The target is a bacterial cytotoxin.

Target sequence: MSILRLKMSDETADLIRSLHPDIKRKIKAALQTVLSDPLSGKALKDELEGLQSFKVGKFRVIYKTTKDKGVIEVVTIGPRKTIYEETFRLLKRGKL

Starting nanobody sequence: EVQLVESGGGLVQAGGSLRLSCVASGINIGKDILAWYRQPPGNERDWVATIVVDMTFYADSVKGRFTVSRDNAKNTLYLQMNSLEPEDTATYYCWDSDNDIWGQGTLVTVSS

Here is the predicted structure of the unmutated complex.
């Protein structure tokens, strides 16, 4: 699987743009790792099955890989304390 | 009509440099996620570099040698390739994630 395409919403991209430089640099490093090795994040369970989480200090990068399409979609990025609740909310709306 | 057109490929000696351009028409690439891919002869298309917002990402094989950038005023994506190696020989494609369109490619041949 050599053709990997990164996708994310405008809102997620804008959120990254607004992050403090120290955190943005760490998020950049995390995304670099995921692009090089999509299986590097931890697989999530239960209602969030099919998603992966990559730890970045107190932040998490939630993404999914569509293997047959070679797509890595960054679903959301945010603080550990709230990220899974936010992911649930997005999952309900993003059933489409 | 929406198009991406790559240019700047050619024959270059190992250790040399090339700058590829990808000019967009019919769309504005200003905030798009943009990427370069390459397809070596007889092989599958491989990821090279991606630009997201103000961040750039590179495959390990090109990190430190290649630089991706964009010029929104010219609606153009660039790939600066330095310290070229024979393994960099490939057809190079640009891709716009937001519109899911590909260019037709530009051939880079690096001789030893």

All structures and outcomes described here are computed predictions, and none has been measured in an experiment.

The first variant carries Thr56→Glu in the nanobody's CDR2, and it ranks better than the starting design. Thr56 only grazes Lys28 on a target helix, and Glu56 does the same. A negative side chain near a lysine may offer some electrostatic attraction, but no salt bridge appears, so the contacts leave the gain unexplained. Glu56 is kept, and this variant becomes the parent, the best design so far and the one on which new swaps are made.

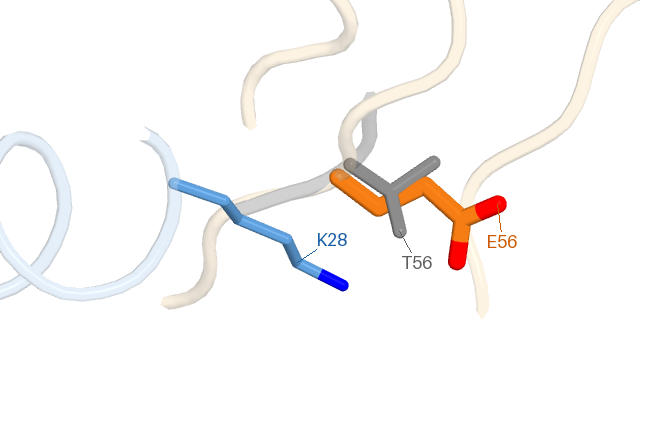
Thr56→Glu beside target Lys28, with the old side chain in gray, the new one in orange and the target residue in blue. Here and below, any dashes link polar atoms that lie close in one sampled model; the text counts only contacts that most of the models share.

Ile33→Tyr, in CDR1, is predicted to weaken binding greatly. In the parent, Ile33 rests against target Lys7 and Met8, where a strand runs into a loop. With tyrosine, the nanobody can no longer be placed reliably on the target, so there are no new contacts to interpret. A plausible reading is that a site suited to a compact aliphatic group cannot accommodate a large ring with a polar tip.

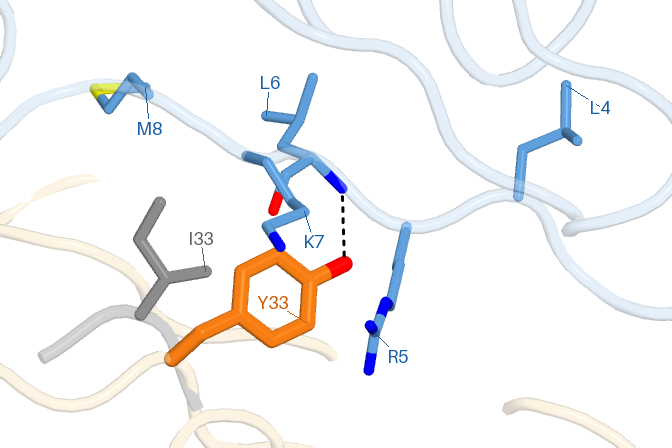
Ile33→Tyr with the target segment from Leu4 to Met8.

At the same position, Ile33→Arg ranks far worse than the parent, and the modelled complex is again uncertain. Arginine replaces a short, branched hydrocarbon with a long chain ending in a positive charge. It probably fits poorly against target Met8, and it may also be repelled by target Lys7.

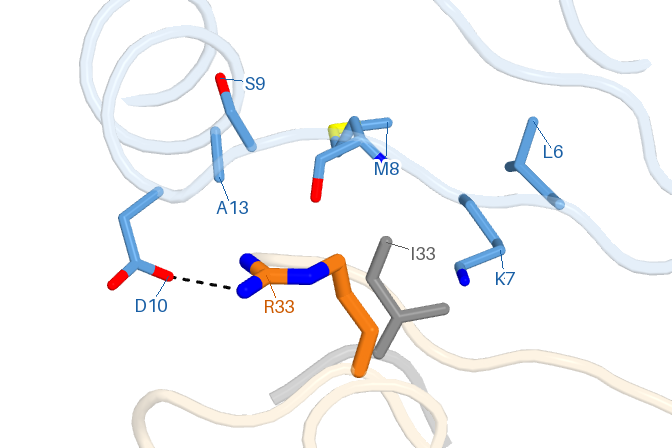
Ile33→Arg with target Leu6 through Asp10 and Ala13.

Nearby in CDR1, Lys31→Ser is expected to reduce affinity. Lys31 makes only glancing contact with target Asp14 and Arg17, and serine retains just a faint touch on Arg17. The lysine might benefit from a loose attraction to the acidic Asp14, although such marginal contacts do not establish a cause. The parent keeps Lys31.

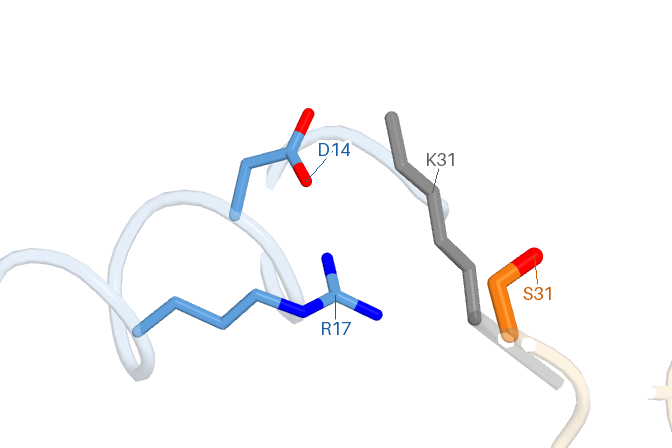
Lys31→Ser near target Asp14 and Arg17.

The swap Ile33→Phe, also in CDR1, is expected to reduce affinity sharply. No dependable arrangement replaces the isoleucine's packing against target Lys7 and Met8. Phenylalanine has neither tyrosine's hydroxyl nor arginine's charge, so polarity alone cannot account for the losses here. All three replacements are larger than isoleucine, which suggests a limit on size or shape.

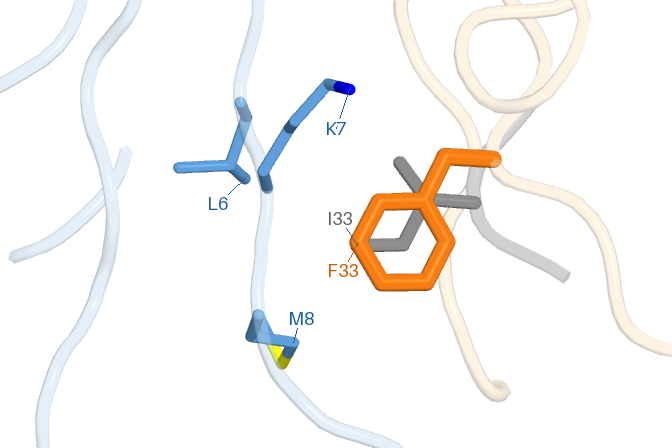
Ile33→Phe alongside target Leu6, Lys7 and Met8.

In CDR3, Ser97→Trp ranks far worse than the parent. Ser97 forms a hydrogen bond with the backbone of Leu6 in the target strand, whereas the tryptophan variant has no well-defined binding position. A small polar residue can approach a backbone closely. An indole ring in its place probably disrupts that bond and holds the surrounding surfaces apart.

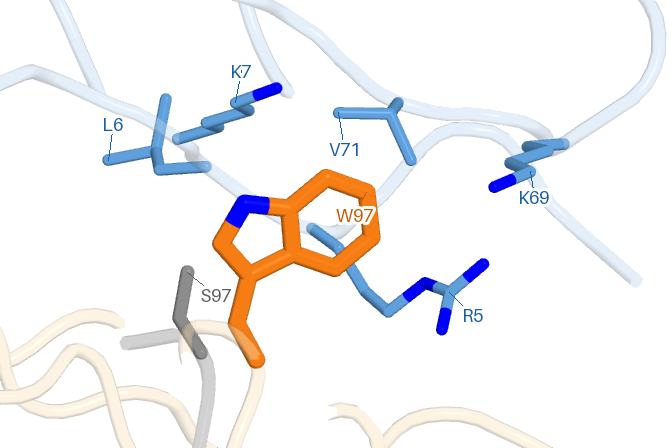
Ser97→Trp with target Arg5, Leu6, Lys7, Lys69 and Val71.

Back in CDR1, Lys31→Val is predicted to weaken binding. The lysine's light contacts with target Asp14 and Arg17 disappear, and valine finds no consistent partner. Since a polar and a nonpolar replacement both fall behind, lysine's length or charge may matter, but the contacts do not reveal which.

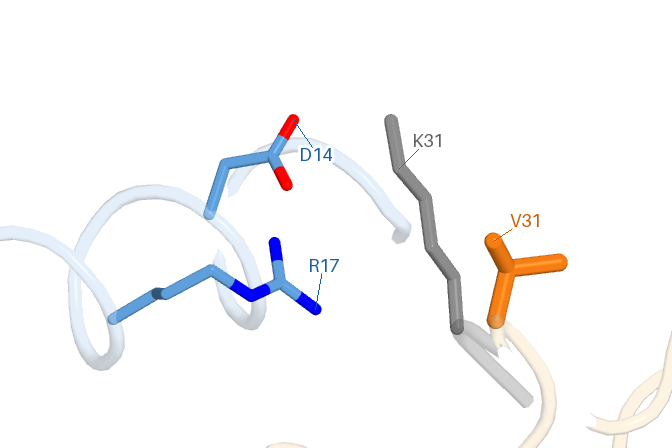
Lys31→Val with target Asp14 and Arg17.

The CDR2 swap Phe57→Ser is predicted to weaken binding by a large margin. Phe57 lies along one face of a target helix, against Lys28, Leu31, Gln32 and Leu35. The leucines and the hydrocarbon portions of the other residues offer a nonpolar surface. Serine is probably too small and polar to cover it, and the variant's placement on the target becomes uncertain.

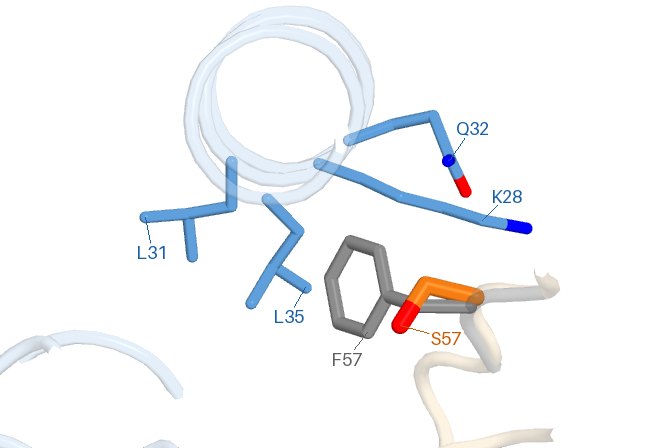
Phe57→Ser overlaid on the parent's pose, with target Lys28, Leu31, Gln32 and Leu35.

Asp54→Tyr, in the same loop, ranks far worse than the parent. Asp54 forms a salt bridge with Lys24 on the target helix, an interaction that neutral tyrosine cannot reproduce. Losing this charge pair is a likely contributor, although the variant's structure is too uncertain to show what the ring does instead.

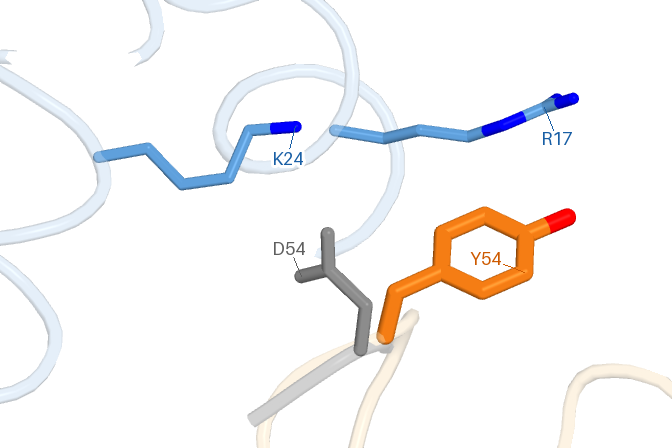
Asp54→Tyr near target Arg17 and Lys24.

With Phe57→Ala, affinity is expected to fall steeply. The ring that covers target Leu31 and its helical neighbours shrinks to a methyl group, and no trustworthy complex emerges. Alanine is nonpolar, so serine's hydroxyl is unlikely to be the whole problem in the earlier variant. Together, these swaps suggest that this CDR2 position needs enough hydrophobic bulk to reach the helix.

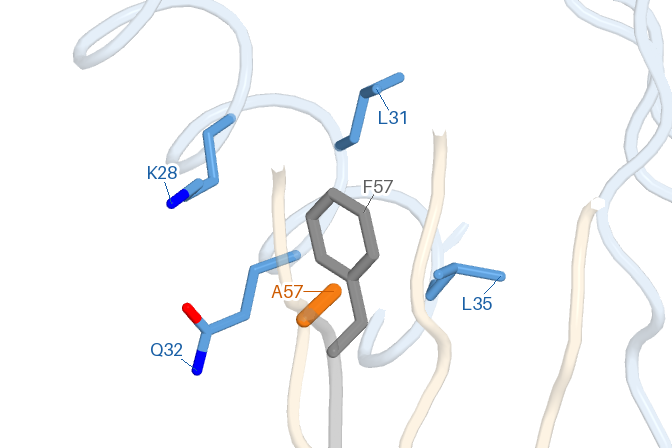
Phe57→Ala facing target Lys28, Leu31, Gln32 and Leu35.

Met55→Glu, also in CDR2, ranks far worse. Methionine nestles against target Ile16 and Lys28 in the parent, while the glutamate variant cannot be positioned with confidence. The nearby lysine might seem to invite an acid, but burying a carboxylate beside isoleucine would require stripping away its water. This may explain why glutamate is favored at the lightly contacting position 56 and disfavored next door.

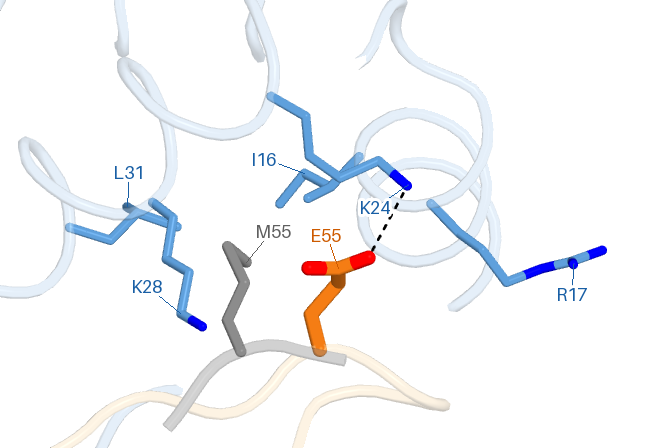
Met55→Glu among target Ile16, Arg17, Lys24, Lys28 and Leu31.

The variant with Phe57→Leu is predicted to strengthen binding. Leucine preserves the packing against target Lys28, Leu31 and Gln32, though it no longer reaches Leu35. Elsewhere in CDR2, Val52 now meets target Leu6, Val53 meets target Ile16, and the backbone of Glu56 forms a hydrogen bond with target Lys28. Framework Tyr37 gives up its packing against target Leu4.

An aromatic ring is therefore not required at position 57. Leucine seems to supply the nonpolar bulk that serine and alanine lack while letting the rest of the loop settle more closely. This variant, with Glu56 and Leu57, becomes the parent.

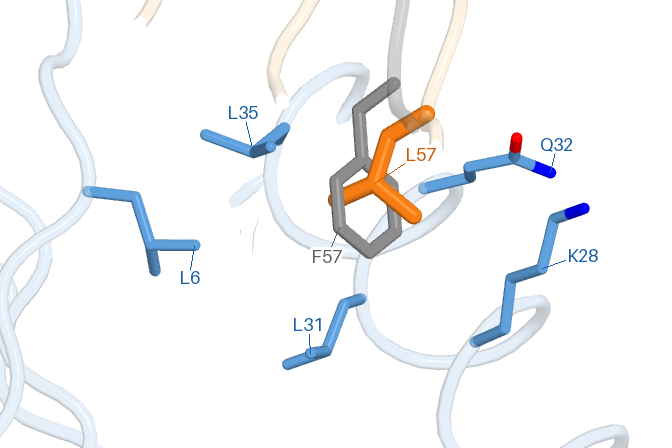
Phe57→Leu with target Leu6, Lys28, Leu31, Gln32 and Leu35.

On this parent, the CDR2 swap Asp54→Trp is expected to reduce affinity. The salt bridge to target Lys24 gives way to packing against target Ile16, Arg17 and Lys24, with a hydrogen bond to the backbone of target Ala13. Nanobody Met55 also gains contact with target Leu31. However, nanobody Ile33 and Val52 both lose target Met8, and Val52 loses target Leu6 as well.

The new contacts apparently do not repay the lost charge pair and the lost packing around the strand. Both aromatic replacements remove the negative charge and both rank below their parents, so Asp54 stays.

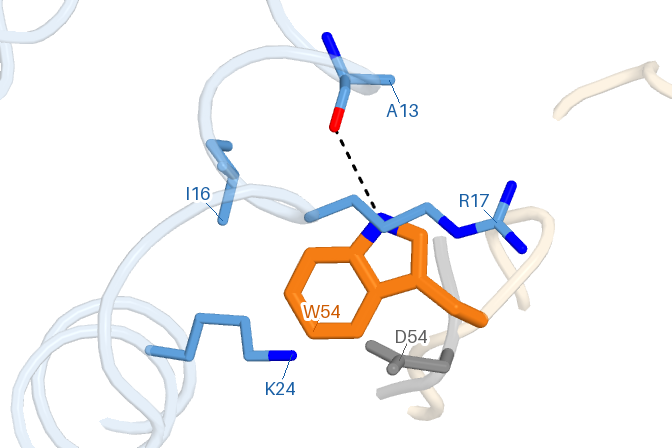
Asp54→Trp among target Ala13, Ile16, Arg17 and Lys24.

Leu57→Arg is predicted to weaken binding severely. Where leucine sits against target Lys28, Leu31 and Gln32, arginine yields no reliable bound structure. It has ample length, but it would bring a positive charge to a largely nonpolar patch beside a target lysine. Size alone thus seems insufficient at this CDR2 position.

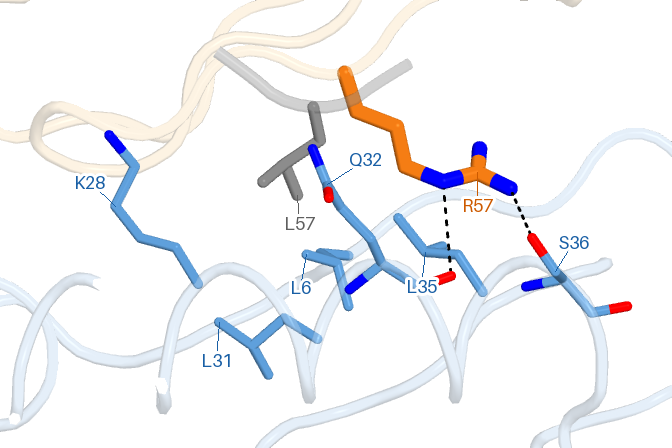
Leu57→Arg with target Leu6, Lys28, Leu31, Gln32, Leu35 and Ser36.

In CDR3, Asp98→Asn leaves predicted binding essentially unchanged. Asp98 lies near the similarly charged target Asp10 in the starting design, but it has no persistent target contact in the current parent. Asparagine merely brushes Asp10, and the hydrogen bond from the nanobody's Glu56 backbone to target Lys28 is lost. There may be little repulsion left to relieve. The swap is not carried forward.

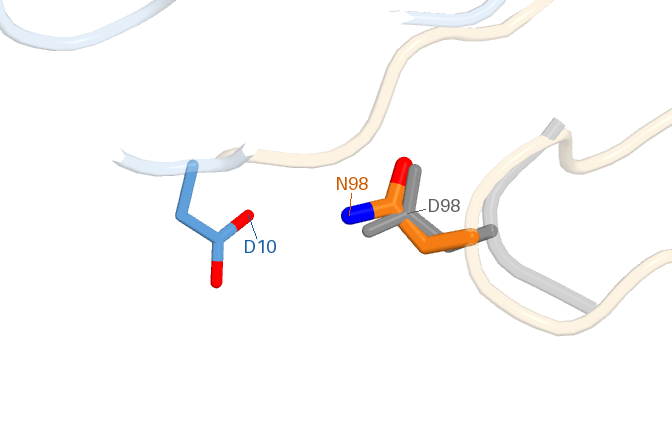
Asp98→Asn near target Asp10.

Tyr58→Leu, in CDR2, is expected to enhance affinity. Both residues form a hydrogen bond to target Gln32 through their backbone, an interaction that does not need the tyrosine ring. Elsewhere, nanobody Val52 loses its packing against target Leu6, and Leu57 loses its packing against target Lys28. These contact changes do not explain the improvement. Leu58 is kept.

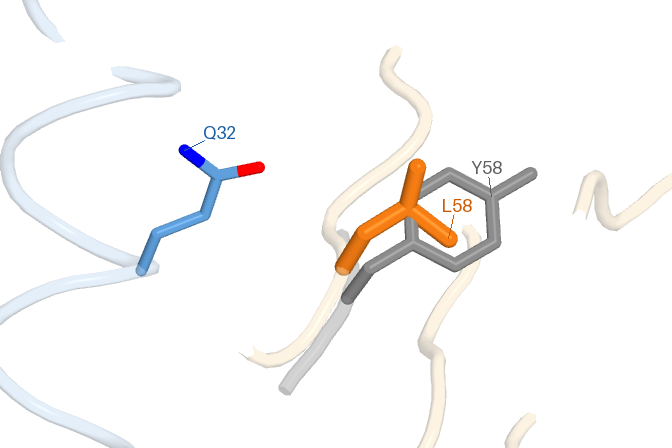
Tyr58→Leu beside target Gln32.

The best design overall carries Thr56→Glu/Phe57→Leu/Tyr58→Leu. It ranks far better than the starting nanobody, and its interface is predicted with confidence.

Final sequence: EVQLVESGGGLVQAGGSLRLSCVASGINIGKDILAWYRQPPGNERDWVATIVVDMELLADSVKGRFTVSRDNAKNTLYLQMNSLEPEDTATYYCWDSDNDIWGQGTLVTVSS

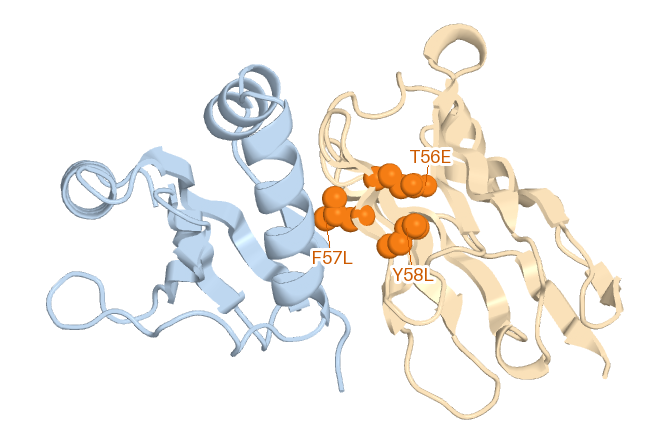
The whole final complex, with the target in pale blue, the nanobody in pale orange and the side chains from Thr56→Glu/Phe57→Leu/Tyr58→Leu as orange spheres.

The predictions favor a binder that holds both the target's N-terminal strand and its adjoining helices. Along the strand, they favor compact, hydrophobic Ile33 against target Leu6, Lys7 and Met8, and small, polar Ser97 at the backbone of target Leu6. Nanobody Tyr37, Arg45, Trp95 and Trp102 add packing along the target stretch from Ile3 to Lys7, and Asp100 pairs with target Arg5 and Lys7, though no swap tests these positions.

On the helices, the predictions favor acidic Asp54 opposite target Lys24, nonpolar Met55 against target Ile16, and a substantial hydrophobic residue at position 57 against target Leu31 and Gln32, with leucine preferred to phenylalanine. Untested support comes from Asp32 pairing with target Arg17, Val53 against target Ala13, Ile16 and Arg17, and Trp47 against target Leu35. Nanobody Lys31, Glu56 and Leu58 are also preferred, for reasons the contacts leave open. The changes to avoid are larger side chains at 33 and 97, an aromatic ring in place of the acid at 54, a negative charge at 55, and a very small or positively charged residue at 57.